Target, a bacterial pyridoxamine 5'-phosphate oxidase: MEGNAWLAGRSGIRRGSRRACMRGGVMIWRDFEAAAPELARLGRERFERTGVVLVATVRKDGSPRISPVEPYLVLGHLLLGMMWRSRKALDLLREPRCAVHSAVCDPNGSDGEFKLYGRALAIEDRRILEGNYQAWWKSQPPGTYHVFTVEIDSAAFISWDTEKDKMTVKRWSATLGLTEATRHYP

Starting minibinder, 92 residues: MKRQAREALDEMLEAGEEFDQDRVLEAMVELVEIFERYKEEMGADELEKHIRWKRSFVADFAEDRLTRDELLDQVASFGEWVEGMIEMMAPD

Co-folded model of the target and the binder:
């Protein structure tokens, strides 16, 4: 008779505030920032410093795609702009689930990495589209393009301090709220 | 450079109708190179973001193996941008 003792080990540390979550479960950047302001600051700083993020999308056959995309924070939205019907845009129109990762070029991890998971949805709000035109395009582009807003399910920031043998992890999710862990090695 | 761009656009469209993805890719790359040269010669720095996005489109295109319908869709989408750019260019 196989007795399973795998229920014994768990870490139940939870610190998030779920009271700030919107009815309906939709979390745009503004909502995320209100719920996890330090984590949002870490992401915004990296977006602004590099001007590019990596976006993971799902191809027609279910395989992943990773693409560089220029992110913008406009009227409380994290916006991703893509050429009309580019392959990455078509991925999102078919399957909106995505991940967004800060640009990383530090192999030691000391600058850290910011990532989020959720959905990128075509935005149709006229005010947002007009604001994006003014901020992003000074003149009419030769053609149309897609603007996606990111709805956020979860986010994380991970950094390493190899001189102190320390790793820092900050996590947030709409269901569990904000949690943080620091690990020391050895 | 305007004439060269029109010729490369025509090649892209022809290759697309013949379901020749490699020839389409070659034409797309040529078009991006022509517009990069135009930007440099005319000092049109405002085109840099447009060209970066088009390079990203071409990278996605080059990565995927496309069906005939998908190829024609990509040609149509990229072609729309190219026609707009050609119309903006100074005459030869």
């Amino acid at each position: 008779m196989e007795g399973n003792a795998w229920l014994a080990g768990r870490s139940g540390i939870r610190r998030g505030s779920r009271r700030a979550c919107m009815r309906g479960g939709v979390m745009i950047w503004r909502d995320f920032e209100a719920a996890a302001p330090e984590l949002a600051r870490l992401g915004r700083e990296r977006f602004e410093r590099t001007g590019v993020v990596l976006v993971a999308t799902v191809r027609k056959d279910g395989s992943p795609r990773i693409s560089p995309v220029e992110p913008y924070l406009v009227l409380g939205h994290l916006l991703l702009g893509m050429m009309w019907r580019s392959r990455k845009a078509l991925d999102l129109l078919r399957e909106p689930r995505c991940a967004v990762h800060s640009a990383v070029c530090d192999p030691n991890g000391s600058d850290g990495e910011f990532k989020l998971y959720g959905r990128a949805l075509a935005i149709e709000d006229r005010r947002i589209l007009e604001g994006n035109y003014q901020a992003w395009w000074k003149s009419q582009p030769p053609g149309t393009y897609h603007v996606f807003t990111v709805e956020i399910d979860s986010a994380a920031f991970i950094s390493w301090d190899t001189e102190k043998d320390k790793m820092t992890v900050k996590r947030w999710s709409a269901t569990l709220g904000l949690t943080e862990a620091t690990r020391h090695y050895p | 450079m305007k004439r060269q761009a029109r010729e490369a656009l025509d090649e892209m469209l022809e290759a697309g109708e013949e379901f020749d993805q490699d020839r389409v890719l070659e034409a797309m790359v040529e078009l991006v190179e022509i517009f990069e040269r135009y930007k440099e010669e005319m000092g049109a720095d405002e085109l840099e973001k447009h060209i970066r996005w088009k390079r990203s489109f071409v990278a996605d295109f080059a990565e995927d193996r496309l069906t005939r319908d998908e190829l024609l869709d990509q040609v149509a989408s990229f072609g729309e941008w190219v026609e707009g750019m050609i119309e903006m260019m100074a005459p030869d």

The site on the target paired a hydrophobic patch (Met83, Trp136, Trp137, Pro142, Tyr145) with a basic flank (Arg59, Lys60, Arg65, Arg85, Arg87, Lys88). The binder met it with helices 3 and 4 and the loop between them. All structures and binding outcomes here were computed, and none was measured.

Round 1 tried Asp73→Gln in binder helix 4, where the aspartate formed a salt bridge with target Arg85. The substitution was predicted to make the design bind worse, and was dropped. Gln73 still lay against Arg85 without pairing charges, and binder Trp81 and Met85 lost touch with target Pro142. The salt bridge probably helped seat this helix.

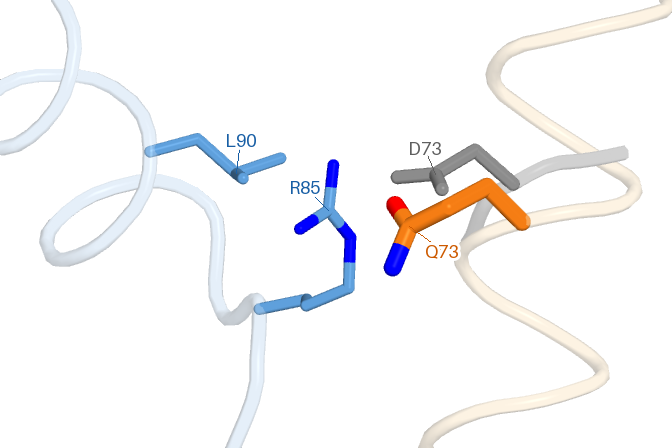
Asp73→Gln beside target Arg85 and Leu90, with the old side chain gray, the new one orange and target residues blue. The close-ups each come from a single predicted structure, whose polar contacts are dashed; the discussion ignores those that don't recur across predictions.

Round 2 combined Arg52→Ile in helix 3 with Glu70→Ile in helix 4. Binder Arg52 had paired with target Glu70, and the binder's own Glu70 with target Lys60 and Arg87. Predicted engagement of the target waned sharply, and the pair was discarded. The variant could not be placed reliably. Isoleucine cannot form salt bridges, a likely cause, though either substitution could have been responsible.

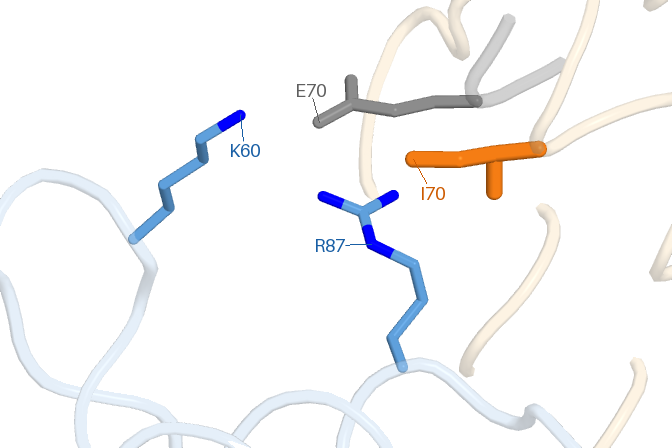
Binder Glu70→Ile with target Lys60 and Arg87.

Round 3 made Met42→Lys in helix 2, which had no lasting target contact, and Lys49→Arg in helix 3, where the lysine rested on target Trp136. This yielded a binder expected to grip more firmly, and it became the running best. Arg49 formed a salt bridge with target Glu70 and hydrogen bonds to Tyr72 and the Trp136 backbone, while binder Met88 reached target Pro142. Arginine's broad guanidinium group suits such a polar cluster, but the gain could not be assigned to either substitution.

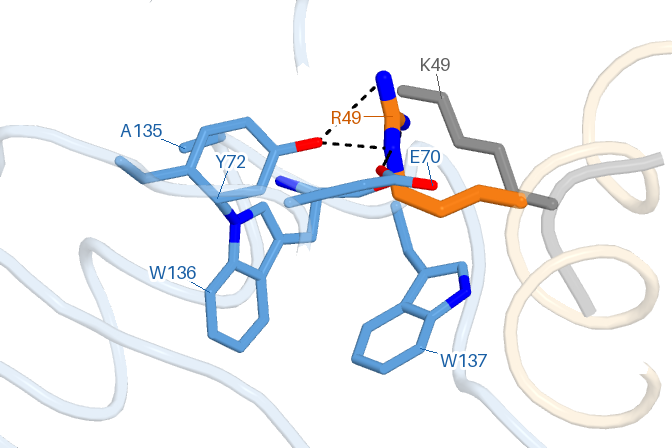
Lys49→Arg among target Glu70, Tyr72, Trp136 and Trp137.

Round 4 paired Asp64→Asn in the loop with Gly84→Gln in helix 4. Asp64 had bridged target Arg65 and Arg87, while Gly84 only grazed target Pro142. The pair was predicted to weaken binding greatly and was not kept. No dependable binding mode emerged. Lost charge between the arginines, crowding near the proline, or both may have been the cause.

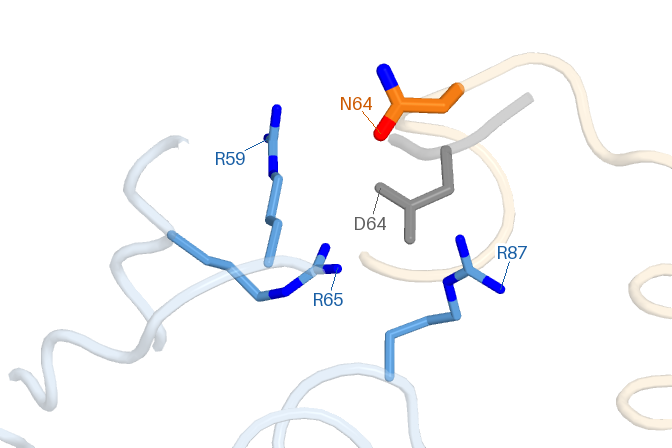
Asp64→Asn with target Arg59, Arg65 and Arg87.

Round 5 introduced Arg49→Gly and Glu63→Asp, both in helix 3. Arg49 had bonded to target Glu70, Tyr72 and Trp136, and Glu63 to target Arg59 and Arg65. As modelled, the design bound about as well as before, so the running best stood. Gly49 merely brushed target Trp137, and Asp63 paired only with Arg59. The contacts did not explain the tie, which suggested that Arg49's bonds were dispensable.

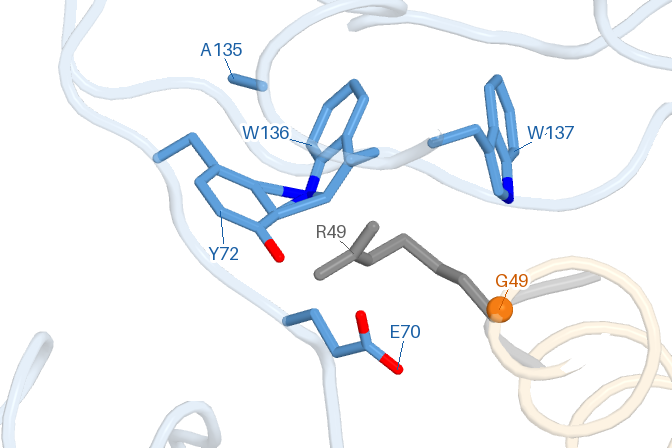
Arg49→Gly near target Glu70, Tyr72, Trp136 and Trp137.

Round 6 replaced the same arginine with Arg49→Trp and added Gln74→Tyr in helix 4. Gln74 had hydrogen-bonded to the backbone of target Arg85 and leaned on Arg87. Computed engagement fell steeply, and neither substitution was retained. With no trustworthy complex to inspect, one plausible reading was that a bulky ring fitted poorly at one or both positions.

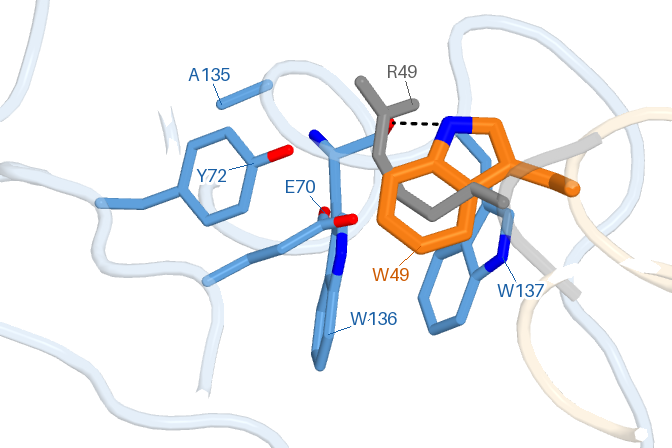
Arg49→Trp with target Glu70, Tyr72, Trp136 and Trp137.

Round 7 tested Ser56→Tyr and Asp60→Lys in helix 3. Ser56 had hydrogen-bonded to target Lys88, and Asp60 had engaged that lysine's charge and backbone. The resulting binder was predicted to grip far less firmly and was set aside. Its placement was uncertain. A lysine facing target Arg87 and Lys88 would probably be repelled, although the tyrosine's bulk could also have interfered.

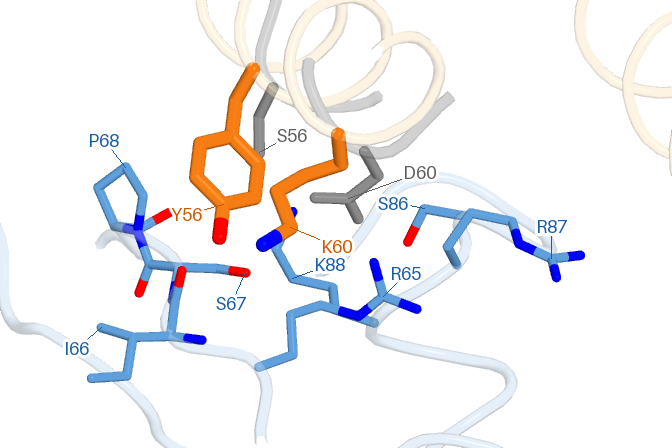
Asp60→Lys and Ser56→Tyr, laid onto the earlier design's pose, near target Arg65, Ser67, Arg87 and Lys88.

Round 8 made Gln74→Leu, at the glutamine touching target Arg85 and Arg87, and Gly84→Asn, at the edge of target Pro142. Together they were predicted to weaken binding severely, and were dropped. Again no convincing complex formed. Leucine's side chain cannot supply glutamine's hydrogen bond, and position 84 may have had little room, but neither position was changed alone.

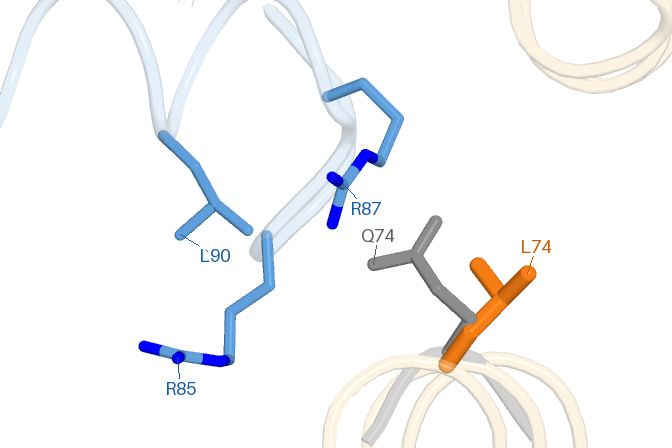
Gln74→Leu, overlaid on the earlier design's pose, with target Arg85, Arg87 and Leu90.

Round 9 combined Leu13→Arg, off the interface in helix 1, with Arg49→Lys, at the arginine facing target Glu70, Tyr72 and Trp136. The design was expected to bind much the same, and the running best stayed. Lys49 reproduced the arginine's salt bridge and hydrogen bonds, and binder His50 gained a hydrogen bond to target Tyr145. Either basic residue appeared to serve at position 49.

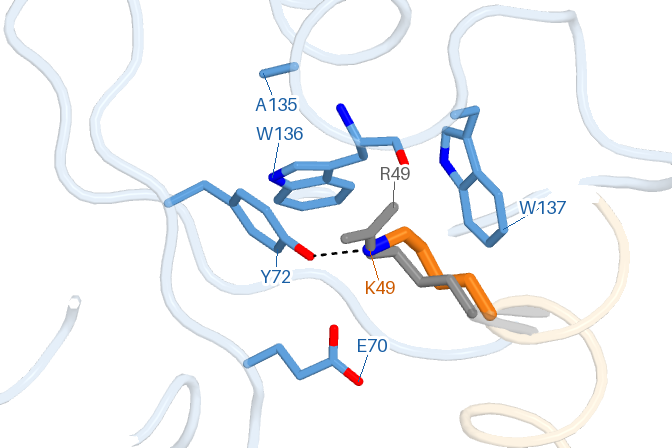
Arg49→Lys among target Glu70, Tyr72, Trp136 and Trp137.

Round 10 tried Asp60→Glu and Asp73→Trp, at the aspartates paired with target Lys88 and Arg85 respectively. Modelled engagement waned greatly, and the variant was discarded. Glu60 kept its salt bridge, whereas Trp73 only lay against Arg85. Binder Asp64 also lost its bridge to target Arg65. As in round 1, removing the charge at 73 probably hurt, and the longer Glu60 may have displaced its neighbours.

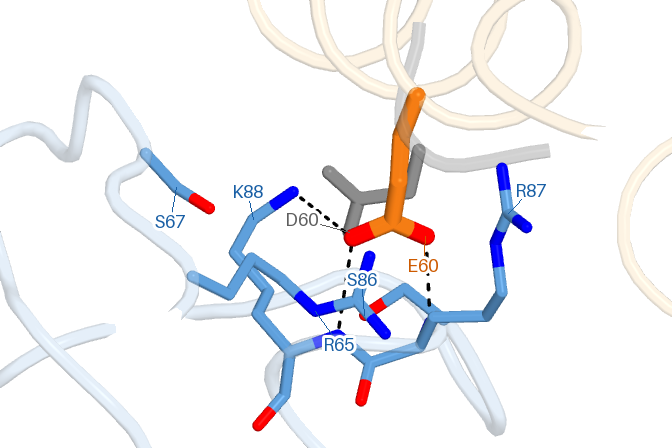
Asp60→Glu with target Arg65, Ser86, Arg87 and Lys88.

Round 11 made Arg6→Gln and Leu13→Arg in helix 1, where neither original residue consistently touched the target. They yielded a binder predicted to grip more firmly, and both were carried forward. The new side chains also stayed off the interface, although binder Glu46 now met target Lys138. The contacts offered no clear explanation, and the effect may have been indirect.

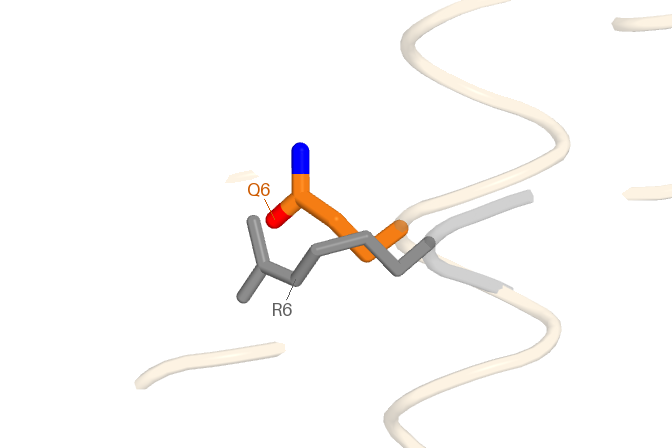
Arg6→Gln, with no target residue near enough to draw.

Round 12 tested Ser77→Gly in helix 4, where the serine hydrogen-bonded to the backbone of target Trp84. It was predicted to weaken binding and was not kept. Gly77 made no stable contact with the target. The lost bond was the likely reason, perhaps along with glycine's tendency to loosen helices.

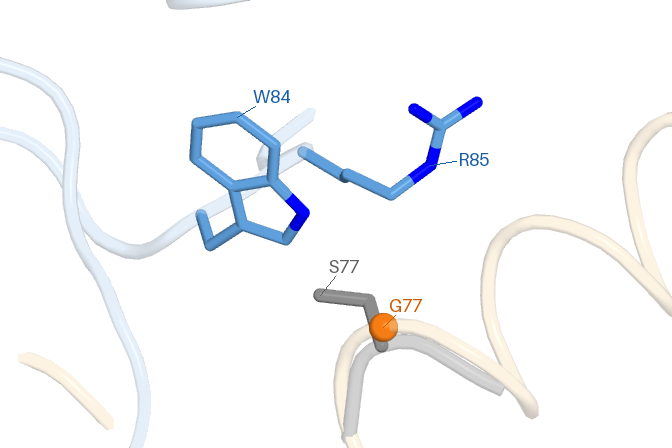
Ser77→Gly beside target Trp84 and Arg85.

Round 13 made Lys54→Leu in helix 3, where the lysine lay against target Met83. The design was computed to bind better and became the running best. Leu54 kept that contact, binder His50 gained a hydrogen bond to the backbone of target Gln140, and binder Glu80 bonded to target Thr144. His50 and Glu46 lost their contacts with target Pro141 and Lys138 respectively. Leucine probably suited the nonpolar methionine better than a charged side chain did.

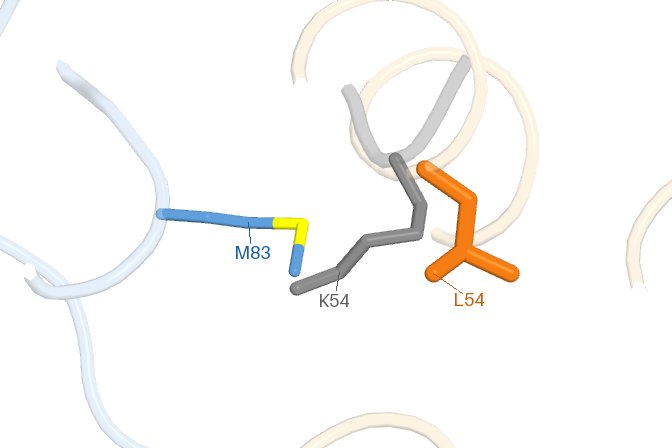
Lys54→Leu next to target Met83.

Round 14 swapped adjacent acids with Glu63→Asp and Asp64→Glu. Between them, the originals had paired with target Arg59, Arg65 and Arg87. Predicted engagement persisted almost unchanged, and the swap was not adopted. The salt bridges all survived, suggesting that charge mattered more here than side-chain length.

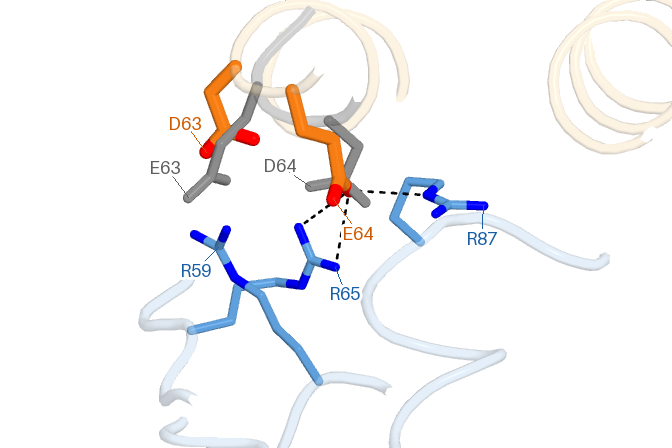
Glu63→Asp and Asp64→Glu with target Arg59, Arg65 and Arg87.

Round 15 combined Asp73→Glu, at the partner of target Arg85, with Trp81→Phe in helix 4, where the tryptophan covered target Met83, Trp137, Pro142 and Gly143. The binder was expected to grip less firmly than the running best and was dropped. Glu73 preserved the salt bridge, but Phe81 no longer reached Gly143, and binder His50, Glu80 and Met88 lost contacts along the same target loop. The smaller ring may have supported that loop less well, though a cost from Glu73 could not be excluded.

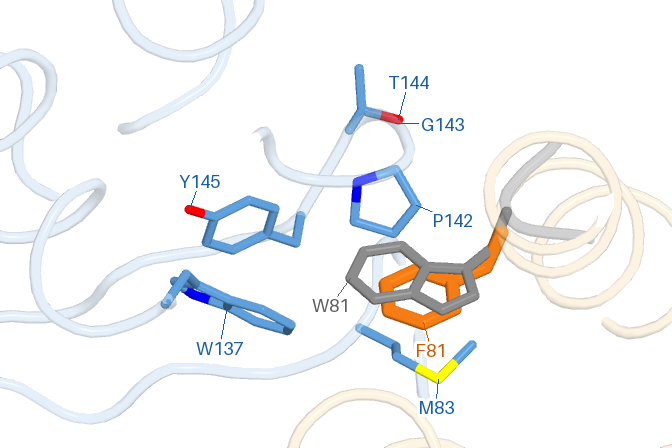
Trp81→Phe among target Met83, Trp137, Pro142 and Gly143.

The best design overall came from round 13 and was predicted to bind far better than the start. It carried Arg6→Gln, Leu13→Arg, Met42→Lys, Lys49→Arg and Lys54→Leu.

Final sequence: MKRQAQEALDEMREAGEEFDQDRVLEAMVELVEIFERYKEEKGADELERHIRWLRSFVADFAEDRLTRDELLDQVASFGEWVEGMIEMMAPD

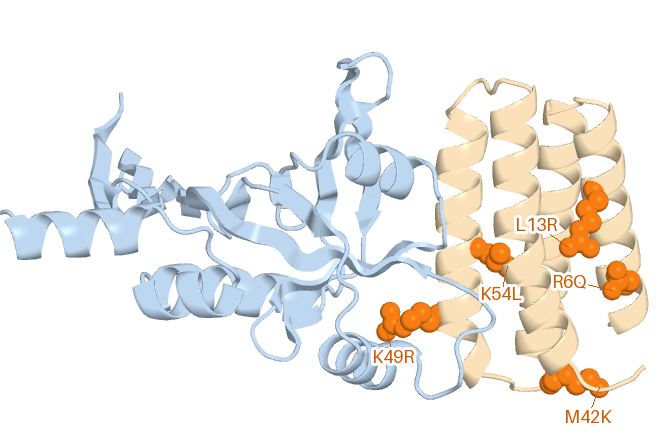
The whole final complex, with the target pale blue, the binder pale orange and side chains that differ from the start as orange spheres.

On this target's hydrophobic patch, the predictions favored nonpolar binder residues: leucine at 54, probably tryptophan at 81, and Trp53 and Phe57, which sat on the patch but were never varied. Against the basic flank they favored acids at binder positions 60, 63, 64, 70 and 73, with either length tolerated at 63 and 64. The better-predicted designs also kept Arg52 opposite target Glu70 and the hydrogen-bonding side chains of Ser56, Gln74 and Ser77, while position 49 accepted arginine, lysine or even glycine. The clearest things to avoid were neutralizing binder Asp73 and removing the Ser77 side chain. Paired substitutions also cautioned against losing the charges at 52, 64 or 70, placing a base at 60, putting large rings at 49 or 56, making 74 hydrophobic, and enlarging Gly84.